The binder covers a largely helical face of a bacterial plasmid stabilization protein, where exposed leucines and an alanine lie among charged side chains, with a strand tryptophan at one edge. All structures and binding effects here are computed rather than measured, and may be mistaken.

Target sequence: MKIIWSPTARSKTRQILEYISKDNTDAALALLDQFEEKVEELRQNPLVGRVLPETNNQSIREIVVRKNYGVIYEVFQNSIEILTVRHFRQDFSISKL

Starting nanobody sequence: QVQLQESGGGLVQPGGSLRLSCAASGFTFSDYGISWVRQAPGEGREWVSTITGRNGLKYYADSVEGRFTIARDNVKNTLYLLMDSLKSDDTAVYYCARRDDSSYDEPSYYWGQGTQVTVSS

Backbone model:
């Protein structure tokens, strides 16, 4: 099972890291590690995330990281694509999804 | 034990280039994300760049994007930071860092001793 990070997901992740690191570099690095850890778990449990009802697509799902972040991904036959990342209460230019 | 040792710093003129190295031992180098972090005198630590472990994704702070390149050599267990177009604001001690396995809420890191980069005319 291959994991592919889209350009949008990479850009959103960088924006979140930059934002947090201005106040707490250790917290920003820890969050990045946790994103990677949670995404890696999808290899064995691709359907663990909740379906996003607005997409009307059972293959597009979201997992929650540290309560406040969502990782939105799509499941394909042999791969998982990380589509975007969002903060549930803070806008890090999430409108570009 | 986990050990990280930075080298390659020095004095350069504005617009110059340097390559920093971080020699790693005591862990499976390819499994871990590793970061460059810098600290100027009297300031807090500033994140510079990260390369992730499993997916090899590279991230850069806005202040260095387009000028710095992170790379890793899993044969030599060495992390690199290639710095181009250096500015006086890049003057700092540069550290490589690897997160240990502590909890998300109380992160701790293995750090090297740092290498000094000074950009002045």
């Amino acid at each position: 099972m291959k994991i592919i990070w889209s350009p949008t997901a990479r850009s959103k992740t960088r924006q979140i890291l930059e934002y947090i690191s201005k106040d707490n570099t250790d917290a920003a690095l820890a969050l990045l590690d946790q994103f990677e850890e949670k995404v890696e778990e999808l290899r064995q449990n691709p359907l663990v995330g909740r379906v996003l009802p607005e997409t009307n697509n059972q293959s597009i799902r979201e997992i929650v990281v540290r309560k406040n972040y969502g990782v939105i991904y799509e499941v394909f036959q042999n791969s998982i694509e990380i589509l975007t990342v969002r903060h549930f209460r803070q806008d890090f230019s999430i409108s570009k999804l | 034990q986990v050990q990280l040792q930075e080298s390659g710093g020095g004095l350069v003129q504005p617009g110059g280039s340097l390559r920093l190295s971080c020699a790693a031992s005591g862990f499976t180098f390819s499994d871990y994300g590793i970061s460059w972090v810098r600290q100027a005198p009297g300031e807090g630590r500033e994140w510079v760049s990260t390369i992730t472990g499993r997916n090899g994704l590279k991230y850069y702070a806005d202040s260095v994007e387009g000028r710095f390149t992170i790379a890793r050599d899993n044969v030599k267990n060495t992390l690199y930071l290639l710095m181009d177009s250096l500015k006086s604001d890049d003057t700092a001690v540069y550290y490589c860092a690897r997160r240990d396995d502590s909890s998300y809420d109380e992160p701790s890191y293995y750090w090297g001793q740092g290498t000094q980069v000074t950009v002045s005319s």

Numbering runs sequentially along each chain, without an antibody scheme. Substitutions are always in the binder, and each variant is built from and compared with the best so far, called the working design.

## Design 1: Charges in CDR2

Do G53->R and L57->D make the binder stick better? No, they make predicted binding much worse. Binder L57 rests against target W5 and R10, while binder G53 grazes target E36. The variant cannot be placed reliably, but aspartate probably suits the tryptophan poorly, and arginine may not fit where glycine does.

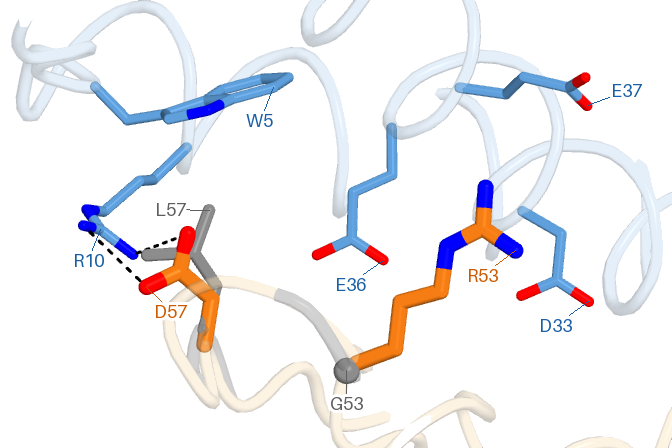
L57->D and G53->R near target W5, R10 and E36, with old side chains gray, new ones orange and target residues blue. These views use one predicted model apiece and draw its polar contacts as dashes; only those that persist from model to model count as bonds in the text.

## Design 2: Positions 35 and 104

Is the S35->I, Y104->H variant a weaker or stronger partner? Weaker, the prediction suggests. Binder S35 touches target L29, and binder Y104 meets target A30, Q34 and R66. The new arrangement is uncertain; isoleucine may crowd the leucine, or histidine may cover less surface.

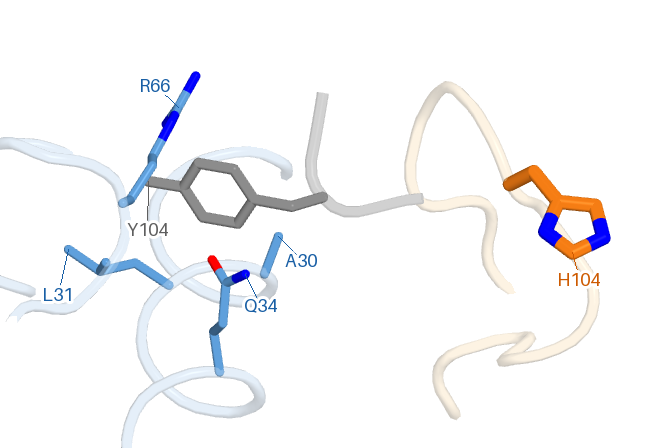
Y104->H, overlaid on the earlier pose, beside target A30, Q34 and R66.

## Design 3: A more hydrophobic CDR2

Does the R54->I, L57->I, Y59->F variant bind more tightly? No; modelled binding is weaker. Binder I54 gains a backbone hydrogen bond to target E36 but gives up the salt bridge to target E40. Binder I57 keeps target W5 and loses R10, while binder F59 trades target R14 and L17 for W5. Binder R99 also loses its salt bridge to target D33. Any of these losses could contribute.

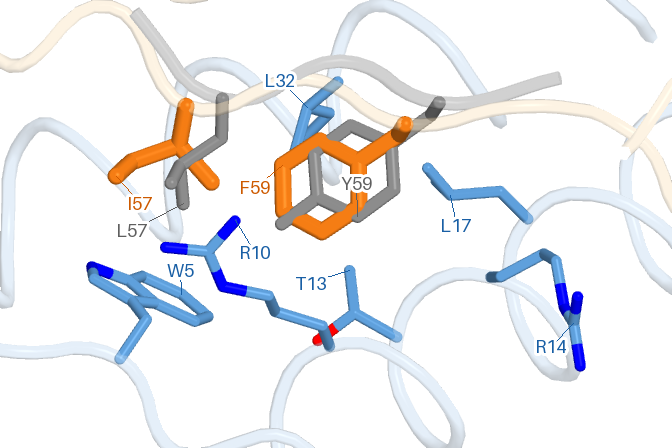
Y59->F and L57->I among target W5, R10, R14 and L17.

## Design 4: Acidic side chains

Would Y59->D with D105->E give a stronger or weaker candidate? Much weaker, by prediction. Binder Y59 spans target R10, T13, R14, L17 and L32, and binder D105 forms a salt bridge with target R66. No dependable pose emerges. Glutamate keeps the charge at 105, so losing the broad aromatic ring seems the likelier cause.

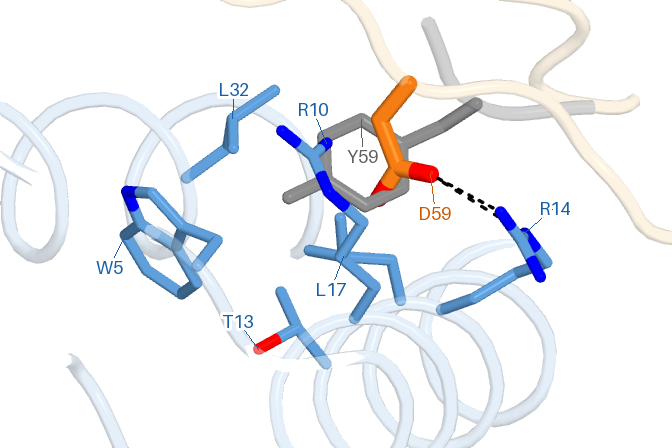
Y59->D with target R10, T13, R14, L17 and L32.

## Design 5: The CDR2 threonines

Do T50->S and T52->V help the binder hold the target? Yes, they improve predicted binding, and this becomes the working design. Binder T50 contacts target L32, whereas serine only brushes target L29 and L32. Binder V52 keeps threonine's contacts with target L32 and E36, perhaps offering the leucine a more nonpolar neighbour. Binder Y109 also shifts, losing a hydrogen bond to the target's D26 backbone and gaining bonds to its L29 backbone and D33. Neither substitution can be credited alone.

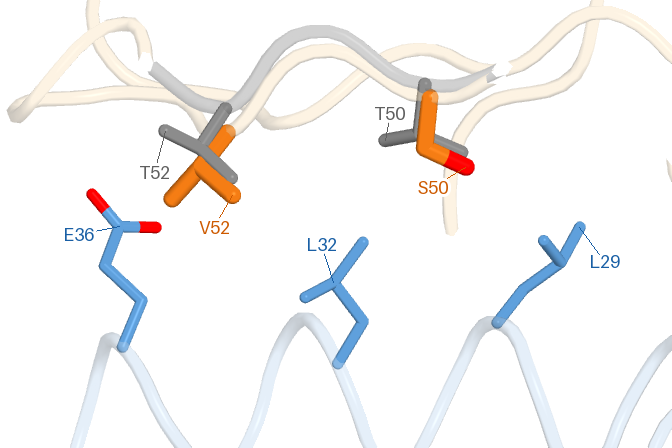
T52->V and T50->S beside target L29, L32 and E36.

## Design 6: Positions 50, 59 and 99

Is the S50->M, Y59->H, R99->S variant a weaker or stronger partner? Far weaker, the computation indicates, with no trustworthy pose. Serine probably cannot replace binder R99's contact with target D33 and salt bridge to target E37. Histidine shrinks the ring facing target L17 and L32, while methionine adds bulk nearby.

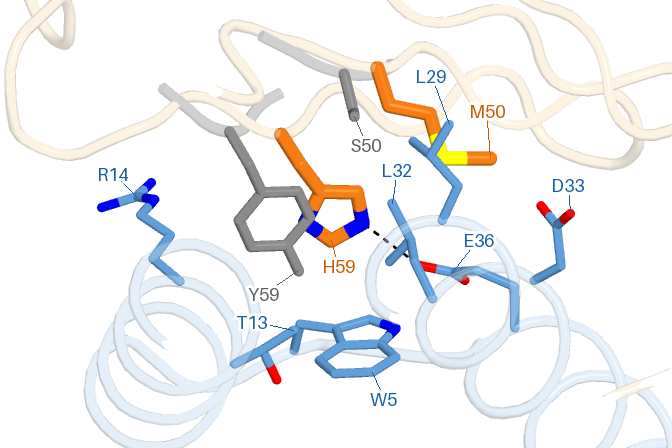
Y59->H and S50->M near target R14, L29 and L32.

## Design 7: Arginines at 35 and 59

Does the S35->R, Y59->R variant bind more tightly than the working design? No; binding is predicted to be much weaker. Its placement is unresolved, but both substitutions bring charge toward target leucines: L29 for binder position 35, L17 and L32 for 59. Target R10 and R14 may also repel binder R59.

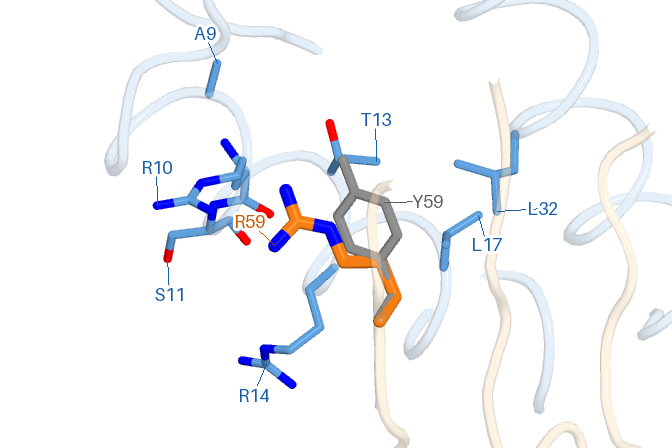
Y59->R, overlaid on the earlier pose, among target R10, R14, L17 and L32.

## Design 8: Glycine, aspartate and proline

Would S50->G, N55->D and Y109->P make a stronger or weaker candidate? A far weaker one is expected. Binder S50 and N55 make only glancing contacts, but binder Y109 lies across target D26, L29 and A30 and hydrogen-bonds to that helix. Proline removes the aromatic ring and constrains the backbone, a plausible cause, though there is no reliable structure to check.

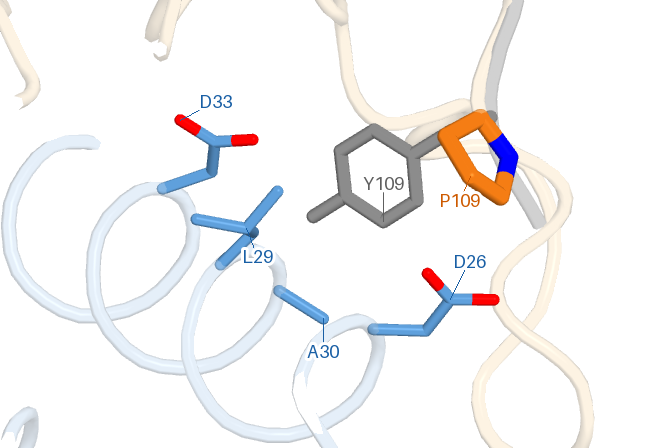
Y109->P, overlaid on the earlier pose, with target D26, L29, A30 and D33.

## Design 9: Both ends of CDR3

Do R99->Q and Y109->F make the binder stick better? Yes, computed binding improves, and both enter the working design. Binder F109 gives up tyrosine's hydrogen bonds yet still covers target D26, L29 and A30, suggesting that the ring matters more than the hydroxyl. Binder Q99 loses the salt bridge to target E37, keeps target D33 and adds A30. Binder Y104 now touches and hydrogen-bonds to target E37, so the gain may be shared across the loop.

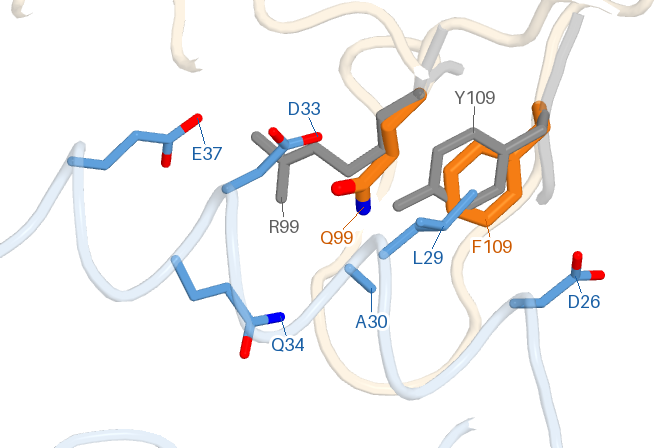
Y109->F and R99->Q along target L29, A30, D33 and E37.

## Design 10: Larger residues at 35 and 50

Is the S35->W, S50->M variant a weaker or stronger partner? Much weaker, as modelled. Binder W35 keeps target L29 and adds L17 and L32, and binder M50 meets target L32 more fully than serine does. However, binder V37, V52 and Y59 lose target T25, L32 and R14, respectively. The added bulk may wedge the surfaces apart despite its suitable chemistry.

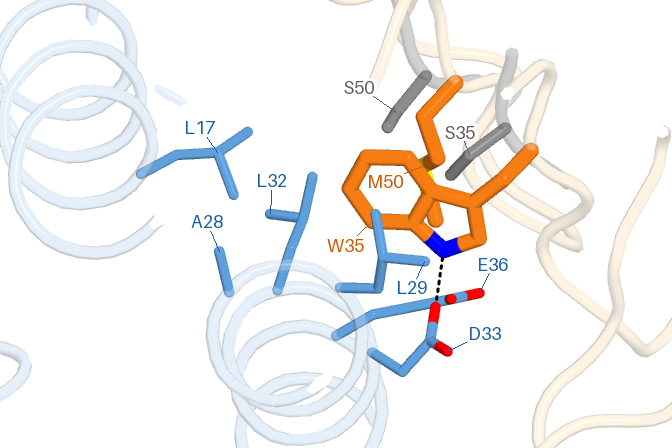
S35->W and S50->M against target L17, L29 and L32.

## Design 11: Threonines and a lysine

Does the S35->T, G53->T, Y59->K variant bind more tightly? No; predicted binding is far weaker, and the pose is uncertain. The threonines enlarge small residues beside target L29 and E36. Lysine replaces a flat ring with a flexible positive chain, probably a poor match for target R10, R14 and the adjoining leucines.

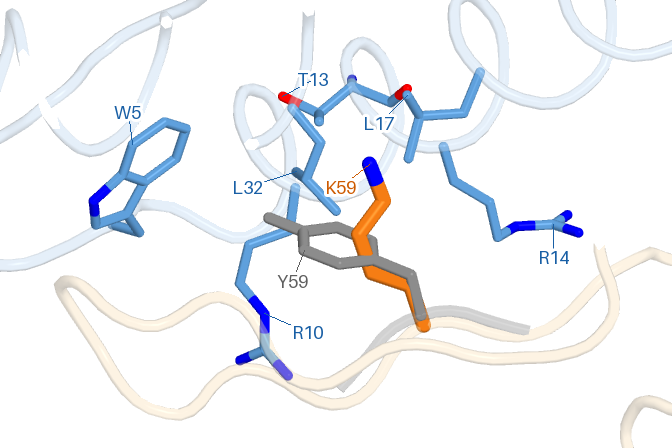
Y59->K, overlaid on the earlier pose, near target R10, R14 and L17.

## Design 12: Polar residues at 57 and 59

Would L57->R with Y59->N be a stronger or weaker candidate? Much weaker, according to the prediction. Binder L57 and Y59 together cover a patch running from target W5 and R10 to L17 and L32. The new contacts cannot be established, but arginine may repel target R10, and asparagine offers little nonpolar surface.

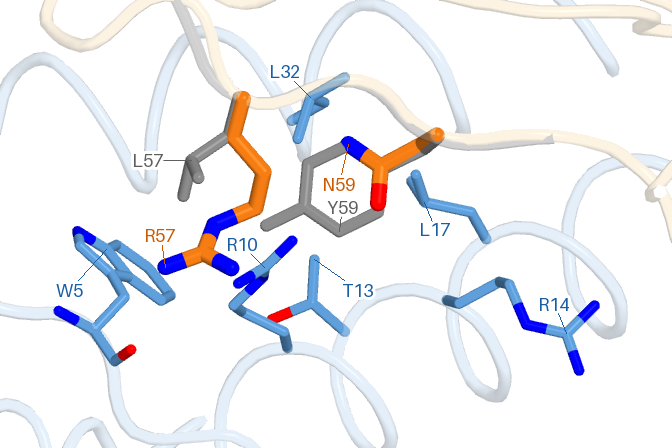
Y59->N and L57->R, overlaid on the earlier pose, with target W5, R10, L17 and L32.

## Design 13: Nonpolar residues at 57 and 59

Do L57->V and Y59->F tighten the binder's hold? No, they make modelled binding worse. Binder V57 retains target W5 and R10, but binder F59 again exchanges target R14 and L17 for W5. Elsewhere, binder E65 gains a salt bridge to target R14, and binder Y104 lies less closely against target E37. The repeated shift suggests that tyrosine's hydroxyl helps position the ring at 59, although that substitution is not isolated.

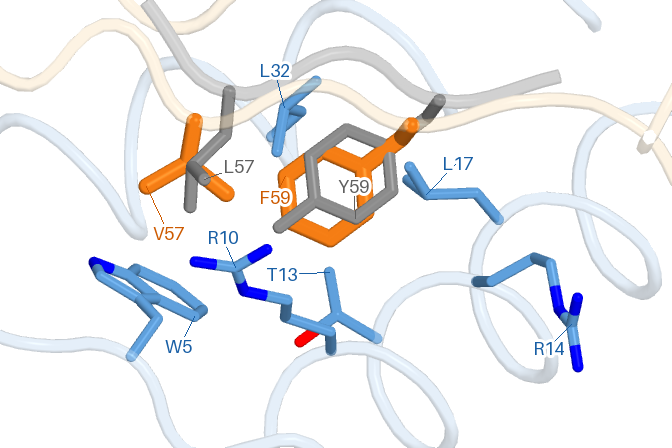
Y59->F and L57->V beside target W5, R10, R14 and L17.

## Design 14: Positions 53 and 109

Is the G53->K, F109->Y variant a weaker or stronger partner? Far weaker, the computation suggests. Binder G53 skims target E36, but lysine finds no lasting partner. Binder Y109 regains its hydrogen bonds while leaving target D26; binder Q99 loses target A30, and binder Y104 loses target E37. Earlier working designs tolerate Y109, so replacing the flexible glycine may account for much of the drop.

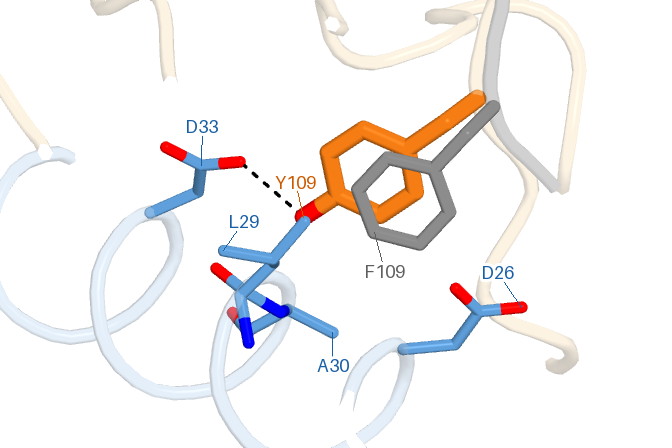
F109->Y with target D26, L29, A30 and D33.

## Design 15: Positions 52, 99 and 104

Does the V52->T, Q99->R, Y104->F variant bind more tightly? Yes, it is predicted to, and it becomes the working design. Binder F104 loses the hydrogen bond to target E37 but spreads from target Q34 and E37 onto A30 and D33, adding a backbone hydrogen bond to target R66. Binder R99 and D105 form salt bridges with target D33 and R66, respectively, and binder P107 reaches target D26. Binder T52 keeps target L32 but loses E36. CDR3 appears better seated, though the substitutions' separate effects are unknown.

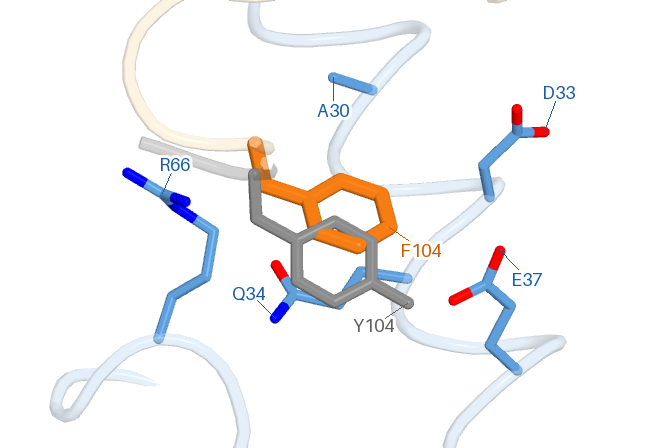
Y104->F among target A30, D33, Q34, E37 and R66.

## Design 16: Aliphatic residues at 55 and 99

Would N55->L with R99->I be a stronger or weaker candidate? Weaker, by prediction. Binder L55 replaces faint peripheral contacts with a firmer one to target I3. Binder I99 touches target A30 and D33 but cannot form arginine's salt bridge, while binder T52, R54 and F104 lose target L32, E40 and A30, respectively. These losses probably outweigh the new contact.

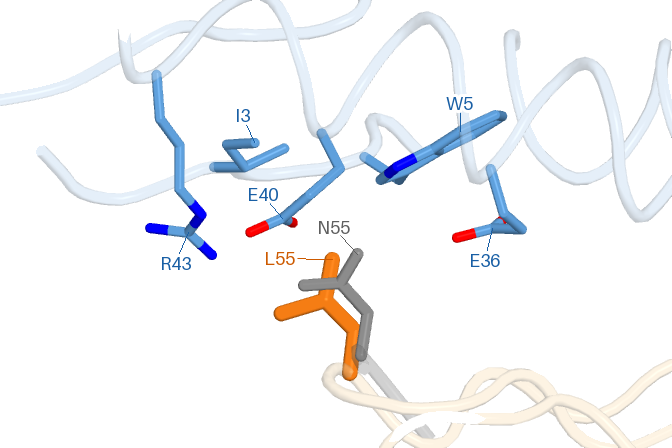
N55->L near target I3, W5, E36, E40 and R43.

## What this target wants

Design 15 is the best overall, with predicted binding far better than the start. Positions 52 and 99 have reverted, leaving T50->S, Y104->F and Y109->F.

Final sequence: QVQLQESGGGLVQPGGSLRLSCAASGFTFSDYGISWVRQAPGEGREWVSSITGRNGLKYYADSVEGRFTIARDNVKNTLYLLMDSLKSDDTAVYYCARRDDSSFDEPSFYWGQGTQVTVSS

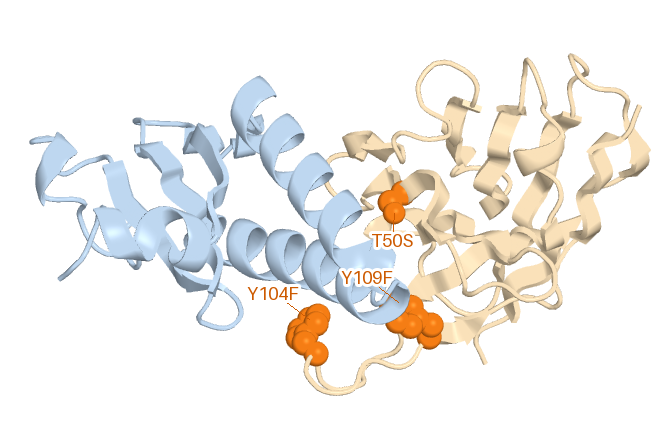
The whole final complex, with the target pale blue, the binder pale orange and side chains that differ from the start as orange spheres.

The predictions favor aromatic rings laid across the target's helices. Phenylalanines at binder positions 104 and 109 cover the stretch from target D26 to E37, while tyrosine is preferred at binder position 59, bridging target R10, R14, L17 and L32. Leucine at binder position 57 suits target W5, and the binder's framework W47, never varied, covers target L17 and L29.

Around this core, the favored design pairs charges: binder R99 with target D33, binder D105 with target R66, and the binder's unvaried R45 and D62 with target D26 and R14. It keeps small residues at binder positions 35, 50 and 53, and either threonine or valine appears acceptable at 52.

The predictions argue against adding bulk at those small positions, putting charge at 57, replacing Y59 or removing the aromatic ring at 109. Because every design combines substitutions, these preferences are inferences from recurring patterns.